Scientist: A tryptophan on a loop stands out at this site on Imm1, an immunity protein from Saccharothrix. The target's sequence is: MTATEHPSLWGEQTGQVTVDVTAYATPEDLTRLLLAANPATGAGVGRAWLLRAGVEDDLPTLAVGMRGEVGALEWIDHAGGGRFVPVDGLNPDWAEYFLWGGIDQGMPPRAELPVQRVLEAVSEFVRTGRRPTSVDWVPETA

The starting nanobody is: DVQLQESGGGLVQAGGSLRLSCAASGSISSMRIVGWWRQAPGKEREFVARIRRDGGTKLADSVKGRFTISIDSAENTLALQMNRLKPEDTAVYYCFALDGPLYWGQGTQVTVSS

Co-folded model of the target and the binder:
Amino acid sequence: MTATEHPSLWGEQTGQVTVDVTAYATPEDLTRLLLAANPATGAGVGRAWLLRAGVEDDLPTLAVGMRGEVGALEWIDHAGGGRFVPVDGLNPDWAEYFLWGGIDQGMPPRAELPVQRVLEAVSEFVRTGRRPTSVDWVPETA
Amino acid sequence: DVQLQESGGGLVQAGGSLRLSCAASGSISSMRIVGWWRQAPGKEREFVARIRRDGGTKLADSVKGRFTISIDSAENTLALQMNRLKPEDTAVYYCFALDGPLYWGQGTQVTVSS
């Protein structure tokens, strides 16, 4: 069995740490929830989600953060393709983001973009299930 | 898919020490974050410690100065050294790893007797 079948330790009722985007009828259904969960500007830490286009273990992950006027994106190709961040990302150092239940996700350098660009990328991912083309991606420095 | 297996739990007297280990089927040192959470009977789960891929560590205030988290890259294990244990540290300790997917171990019981 995969790790996704372990009981949630964090009070999750629906698997909110990992979000299957194919369960949403429209991109707006998901982006509305992200906006509602967006911390107030100036909170200093963000909230994060792990988006996937299905339930298979080796599917790529779009890690998404919301932190007021900025958010964050990282593309993770678990089948050996590596990790990618926006070429024009704003943060020089790791930024603090927490998953549901307080798990310290963190977002690497260059992951942060203005929040509206983050939402645009999420909308594209919901529609296509593929790495968003609205972002120019580069490999994350090891 | 990464599988995690905790070991090293047990019964110990207050003031004693235990070392927990977490073995992984994938590379622990390359994970975005690896760490430990715990759940005491009748309480909500709480964060204990984690290491980020850049080497940055964080410990809960309740364990700072007593617990140390580390990775043994040669053995591909995550460790939690727990010193000066108190009855309040009694809990099931869970190893976790985050890389996109979130992986959990099955937990190991630590019991600290007064």
């Amino acid at each position: 069995m995969t790790a996704t079948e372990h009981p949630s330790l964090w009070g999750e009722q629906t698997g909110q740490v990992t979000v299957d985007v194919t369960a949403y009828a429209t991109p707006e259904d998901l982006t509305r929830l992200l906006l509602a969960a967006n911390p107030a500007t100036g909170a200093g830490v963000g909230r994060a989600w792990l988006l996937r286009a299905g339930v298979e273990d080796d599917l790529p992950t779009l890690a998404v953060g919301m932190r007021g006027e900025v958010g964050a994106l990282e593309w993770i190709d678990h089948a050996g393709g590596g990790r990618f961040v926006p070429v024009d990302g704003l943060n020089p150092d790791w930024a603090e983001y927490f998953l549901w239940g307080g798990i310290d996700q963190g977002m690497p350098p260059r992951a942060e973009l203005p929040v509206q660009r983050v939402l645009e990328a999420v909308s594209e991912f919901v529609r296509t299930g593929r790495r968003p083309t609205s972002v120019d991606w580069v490999p994350e420095t090891a | 898919d990464v599988q995690l297996q905790e070991s090293g739990g047990g019964l110990v007297q207050a003031g004693g020490s235990l070392r927990l280990s977490c073995a992984a089927s994938g590379s622990i040192s390359s994970m975005r974050i690896v760490g430990w959470w715990r759940q005491a009977p009748g309480k909500e789960r709480e964060f204990v410690a984690r290491i980020r891929r850049d080497g940055g560590t964080k410990l809960a205030d309740s364990v700072k100065g007593r617990f140390t988290i580390s990775i043994d890259s040669a053995e591909n294990t995550l460790a939690l050294q727990m010193n000066r244990l108190k009855p309040e540290d009694t809990a099931v300790y869970y190893c976790f790893a985050l890389d996109g997917p979130l992986y959990w171990g099955q937990g190991t019981q630590v019991t600290v007797s007064s």

Colleague: That is the target's Trp94, which meets the binder's CDR1 and CDR2 loops. Numbering runs sequentially along each chain, not by an antibody scheme. All structures and outcomes here are predictions from a structural model, plausible but unverified by experiment.

Scientist: Is the candidate with Met31Glu and Arg52Met predicted to be a stronger or weaker binder than the starting design?

Colleague: Far weaker, by prediction. Originally, Met31 in CDR1 grazes the target's Arg83, and Arg52 in CDR2 rests against Trp94. The candidate has no reliable pose, so its contacts cannot tell us why.

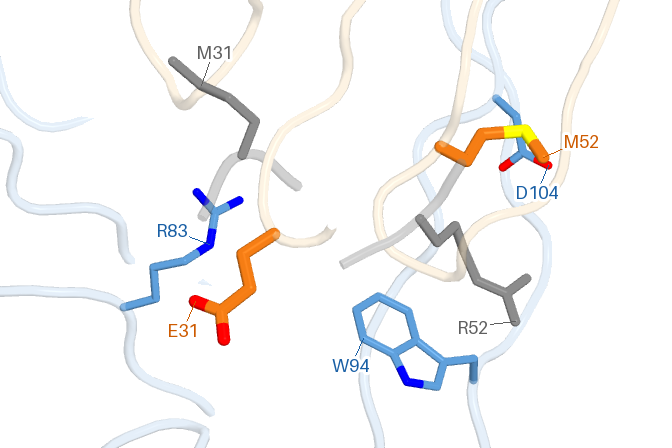
Arg52Met and Met31Glu near the target's Arg83, Trp94 and Asp104, with old side chains gray, new ones orange and target residues blue. These views use one predicted model apiece and draw its polar contacts as dashes; the text follows the consensus of the predictions, so the two can differ.

Scientist: Is predicted binding diminished with Ile33Arg and Tyr103Phe?

Colleague: Yes, sharply in the model. Ile33 in CDR1 lies against the target's Asp104 and Gln105, while Tyr103 in CDR3 makes no lasting contact. A long, charged arginine may not fit the isoleucine's space, but the pose is too uncertain to tell.

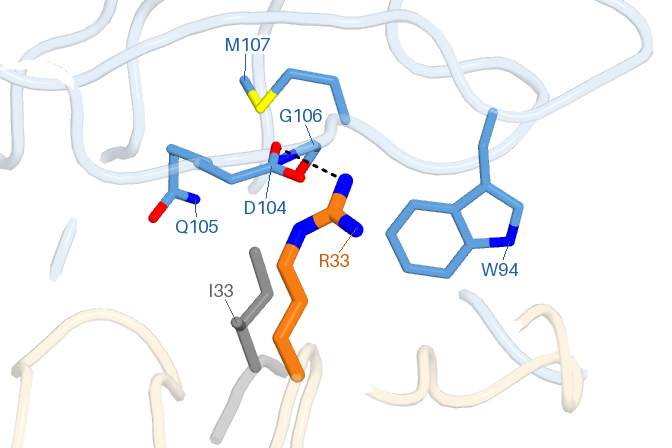
Ile33Arg beside the target's Asp104, Gln105 and Gly106.

Scientist: Would the candidate with Ser30Asp and Arg52Phe be expected to bind less well?

Colleague: Yes, weaker binding is predicted. Ser30 in CDR1 hydrogen-bonds through its backbone to the target's Arg83, and the binder's Arg52 touches Trp94. No dependable pose emerges to show what their replacements do, and the starting design stays.

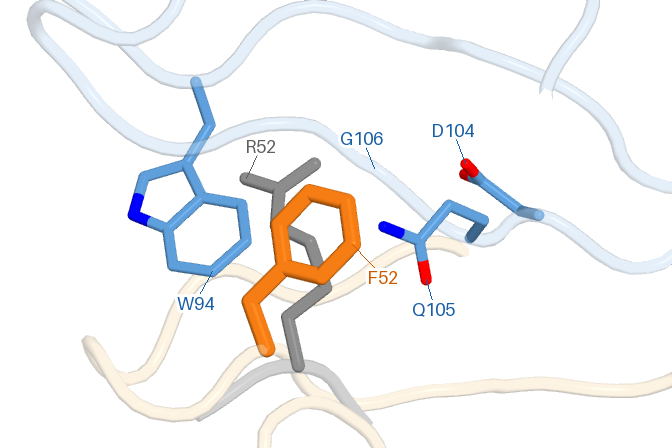
Arg52Phe near the target's Trp94 and Gln105.

Scientist: Is Arg50Tyr with Leu98Val a neutral change?

Colleague: No, it's predicted to be highly beneficial, and becomes the running best. In CDR2, Arg50's salt bridge to the target's Asp104 gives way to tyrosine hydrogen bonds with that residue's side chain and backbone, plus contact with Ile103. In CDR3, Leu98 touches the target's Leu99 and Gln105, whereas the smaller valine meets Trp10. The binder also shifts, so the gain may reflect a better overall seating, and neither mutation can take sole credit.

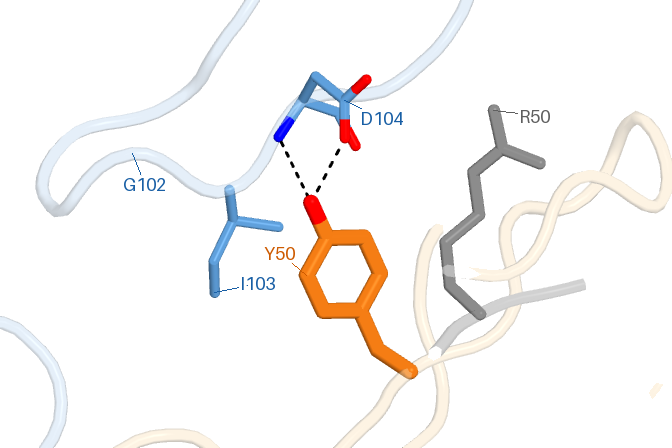
Arg50Tyr beside the target's Ile103 and Asp104.

Scientist: What's the binding verdict on Tyr50Trp?

Colleague: Unfavorable: weaker predicted binding. Tryptophan still hydrogen-bonds to the target's Asp104, but loses tyrosine's bond to the backbone there and its contact with Ile103. The pose moves, perhaps to accommodate the larger ring. Tyr50 stays.

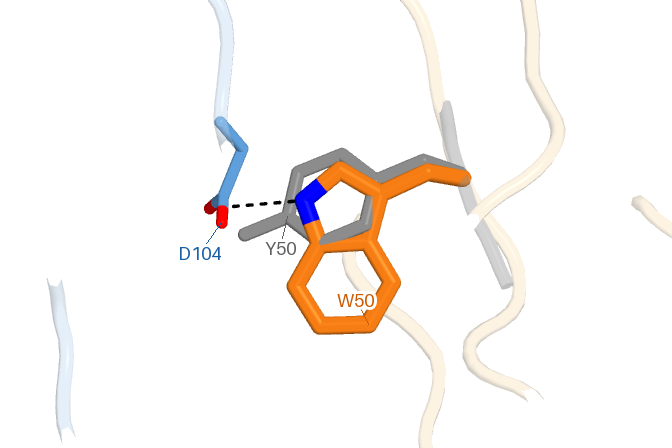
Tyr50Trp at the target's Asp104, with the old binder laid onto the new pose.

Scientist: Is the Pro101Leu candidate predicted to be stronger or weaker than the running best?

Colleague: Stronger, by prediction, and it is carried forward. This CDR3 proline touches the target's Arg52, Asp57 and His78; leucine keeps Arg52 and His78. The binder resettles, and its Arg32 regains contacts with the target's Trp94 and Gly106 backbone. Removing proline's rigid ring may let the loop sit more comfortably.

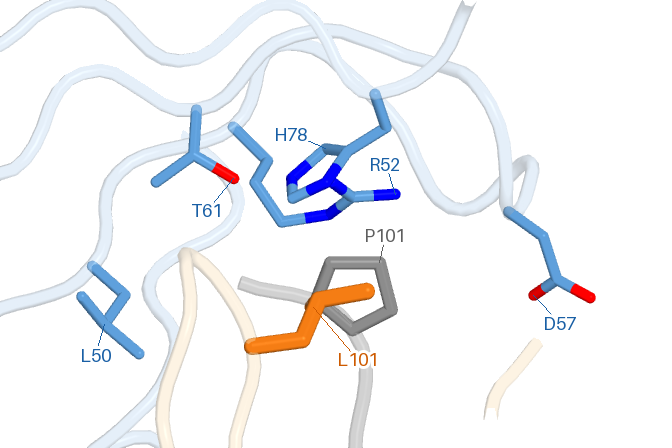
Pro101Leu among the target's Arg52, Asp57 and His78.

Scientist: Is computed binding diminished with Arg32His and Tyr50Arg?

Colleague: No, the model has it enhanced, making this the running best. Arg32 in CDR1 forms a salt bridge with the target's Glu74 but sits near the positive Arg83. Histidine gives up both, stays against Trp94 and Gln105, keeps the Gly106 bond and adds hydrogen bonds to Gln105's side chain and backbone. The restored Arg50 pairs with Asp104 again. Less repulsion and better hydrogen bonding may both help, though the mutations aren't separated.

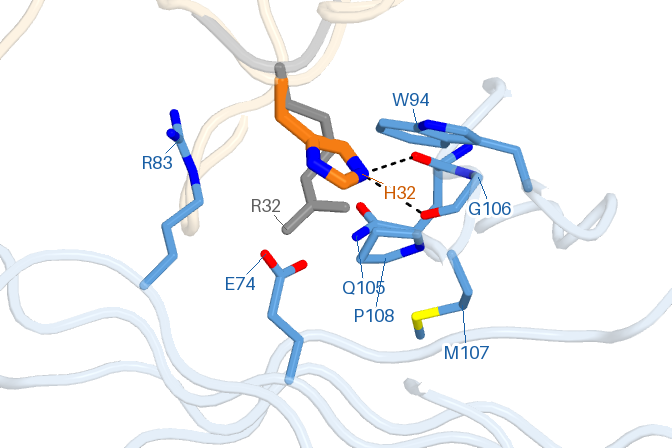
Arg32His among the target's Glu74, Arg83, Trp94, Gln105 and Gly106.

Scientist: Would the Leu101Ile candidate be expected to bind less well?

Colleague: No, comparable binding is predicted. Both side chains lean on the target's Arg52, so their branching seems to matter little. Leu101 stays.

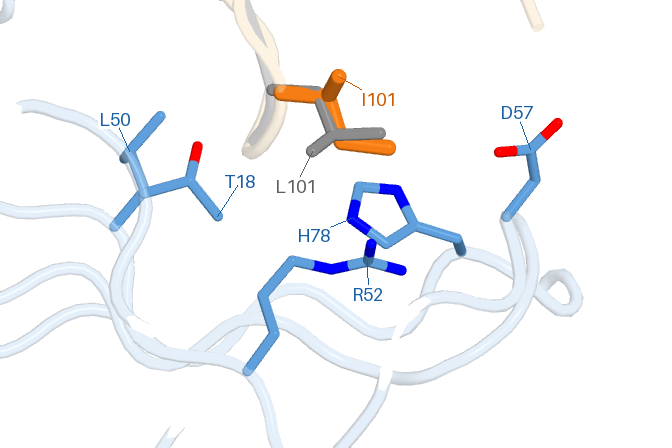
Leu101Ile near the target's Arg52 and His78.

Scientist: Is Arg52Lys with Leu102Phe neutral?

Colleague: No, it's predicted to be severely detrimental. Lysine keeps arginine's contact with the target's Trp94. In CDR3, Leu102 touches the target's Val17 and Ile103; phenylalanine keeps Ile103 but swaps Val17 for Trp10 and Gln13, and the binder's Phe96 loses Ile103. The ring may crowd this hydrophobic patch, or lysine may be a poor substitute for arginine's flat end against a tryptophan.

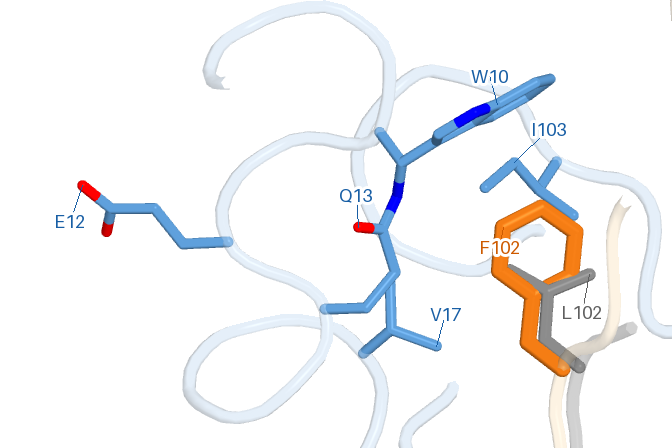
Leu102Phe among the target's Trp10, Gln13, Val17 and Ile103.

Scientist: What's the verdict on Ile33Val with Phe96Met?

Colleague: Indifferent: no real change is predicted, so neither is kept. The shorter valine still touches the target's Asp104 but loses Gln105. Methionine in CDR3 covers the target's Ile103 as phenylalanine does, suggesting that contact needn't be aromatic.

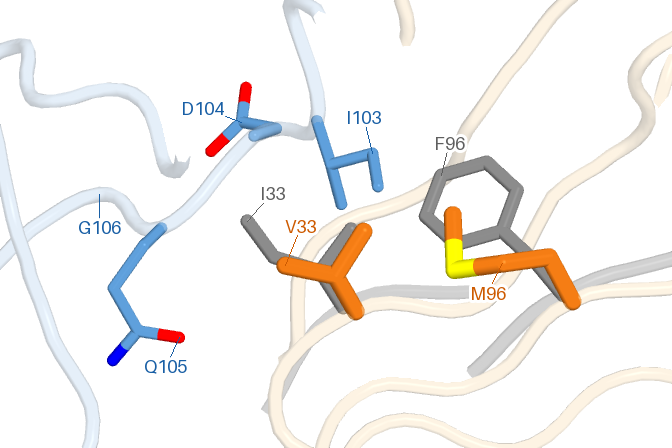
Ile33Val and Phe96Met by the target's Ile103, Asp104 and Gln105.

Scientist: Is His32Gln predicted to be stronger or weaker than the running best?

Colleague: Neither, about on par in the model. Glutamine retains the target's Trp94 and Gly106 contacts, and trades the bonds to Gln105 for one to Glu74. One polar partner apparently compensates for another. His32 stays.

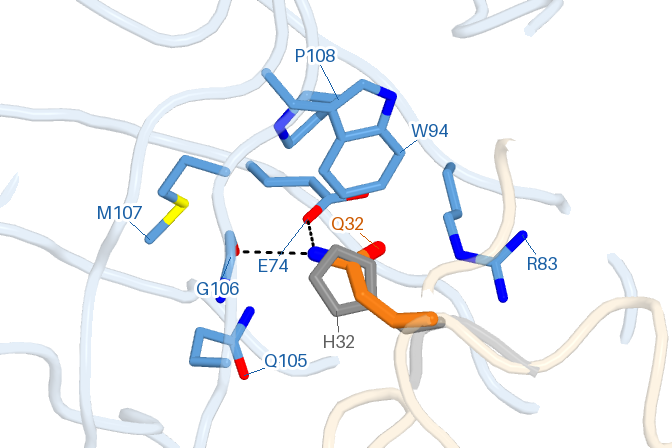
His32Gln among the target's Glu74, Trp94, Gln105 and Gly106.

Scientist: Is modelled binding diminished with Met31Asp and Phe96Tyr?

Colleague: Yes, the prediction is diminished binding. Aspartate, like methionine, only brushes the target's Arg83, forming no salt bridge, and tyrosine touches Ile103 as phenylalanine does. These contacts don't explain the loss.

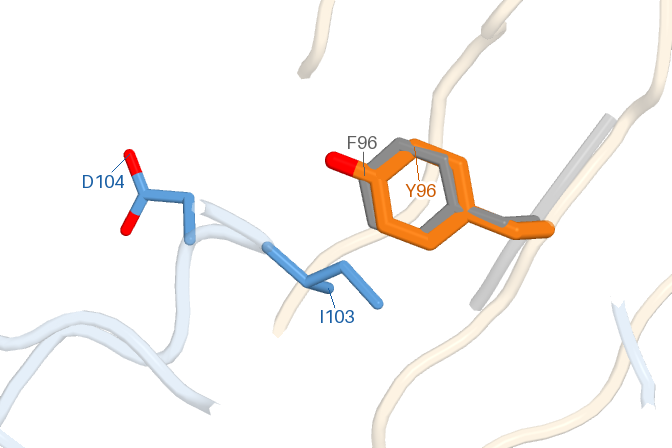
Phe96Tyr beside the target's Ile103 and Asp104.

Scientist: Would the candidate with Arg53Lys and Leu102Ala be expected to bind less well?

Colleague: Yes, weaker binding is predicted. Lysine in CDR2 keeps arginine's salt bridge to the target's Glu140 and contact with Trp94, but no longer rests on Arg83, whose like charge remains close. Alanine loses the target's Ile103 and scarcely reaches Val17. The pose shifts, and the binder's His32 leaves Gln105. Lost hydrophobic contact is a plausible cause, though not isolated.

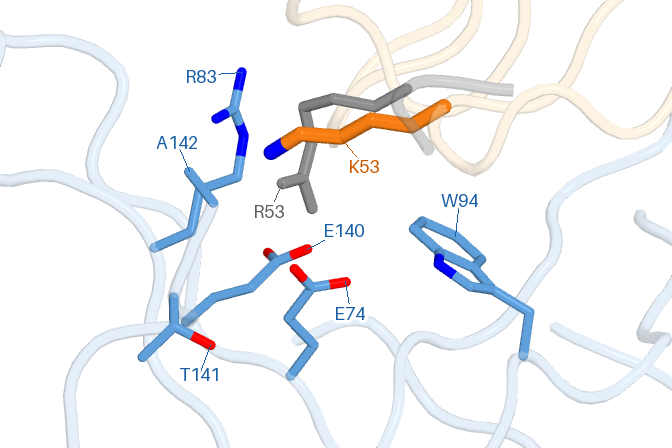
Arg53Lys among the target's Arg83, Trp94 and Glu140.

Scientist: Is Arg53Ile neutral?

Colleague: Yes, neutral by prediction, and it isn't adopted. Isoleucine keeps only the target's Trp94, shedding both the Glu140 salt bridge and the repulsion from Arg83, which may roughly cancel. The binder's His32 also exchanges Gln105 for Glu74 and Arg83.

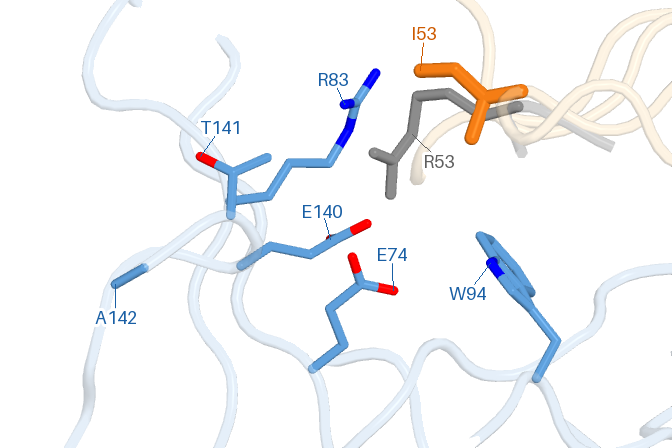
Arg53Ile near the target's Arg83, Trp94 and Glu140.

Scientist: What's the verdict on Arg52Phe with Gly100Tyr?

Colleague: Unfavorable: much weaker predicted binding. Phenylalanine keeps the target's Trp94 and adds Gly106. Tyrosine in CDR3 preserves glycine's backbone hydrogen bond to the target's Thr61 and adds Ile76 and His78. Those additions don't explain the drop, but every candidate replacing the binder's Arg52 has fared worse, always alongside another mutation.

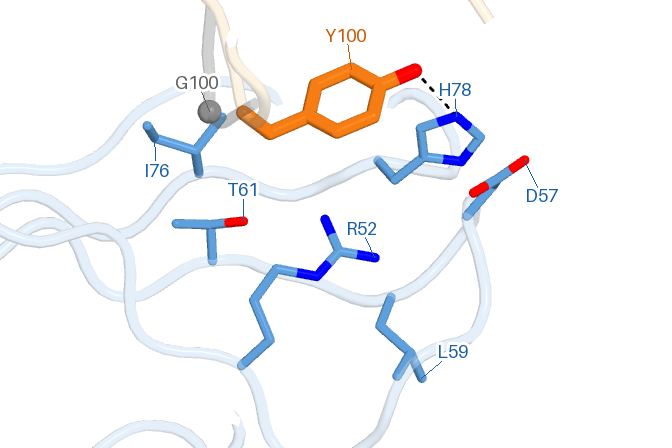
Gly100Tyr among the target's Thr61, Ile76 and His78.

Scientist: Is Gly100Asn predicted to be stronger or weaker than the running best?

Colleague: Neither, the model puts it about level, so Gly100 stays. Asparagine keeps the bond to the target's Thr61 and reaches Ile76, His78 and Ala79. Meanwhile the binder's Ser30 and Arg53 lose contacts with Arg83, possibly offsetting that gain.

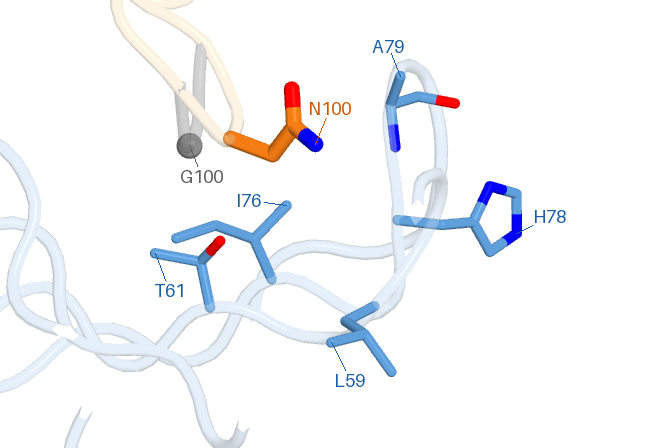
Gly100Asn among the target's Thr61, Ile76, His78 and Ala79.

Scientist: Which design is best overall?

Colleague: The one carrying Arg32His, Leu98Val and Pro101Leu, with Arg50 restored. It is predicted to bind far better than the start, with a confidently modelled interface. Its sequence is: DVQLQESGGGLVQAGGSLRLSCAASGSISSMHIVGWWRQAPGKEREFVARIRRDGGTKLADSVKGRFTISIDSAENTLALQMNRLKPEDTAVYYCFAVDGLLYWGQGTQVTVSS

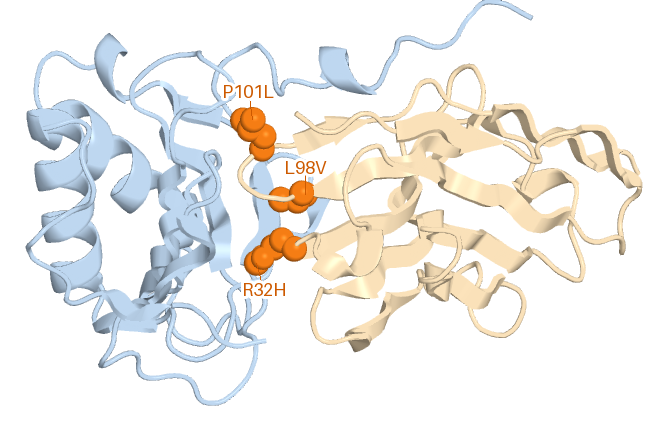
The final complex, with the target pale blue, the binder pale orange and side chains that differ from the start as orange spheres.

Scientist: What does this target want from a binder?

Colleague: Around the target's Trp94, the predictions favor a neutral hydrogen-bonding residue at binder position 32, histidine or glutamine, and retaining arginine at 52. Position 53 can do without its charge. The target's Asp104 is well served by arginine or tyrosine at 50, with isoleucine or valine at 33 alongside.

In CDR3, they favor valine at 98, leucine or isoleucine at 101, and leucine at 102 with phenylalanine or methionine at 96 to cover the target's Ile103. The best design also retains Asp99's salt bridge to the target's Arg83, and framework contacts from Trp37 and Trp104 to the target's Trp10 and Ile103.

They argue against tryptophan at binder position 50 and proline at 101. More tentatively, since these mutations came in pairs, avoid acids at 30 or 31, arginine at 33, tyrosine at 96 or 100, and anything much larger or smaller than leucine at 102.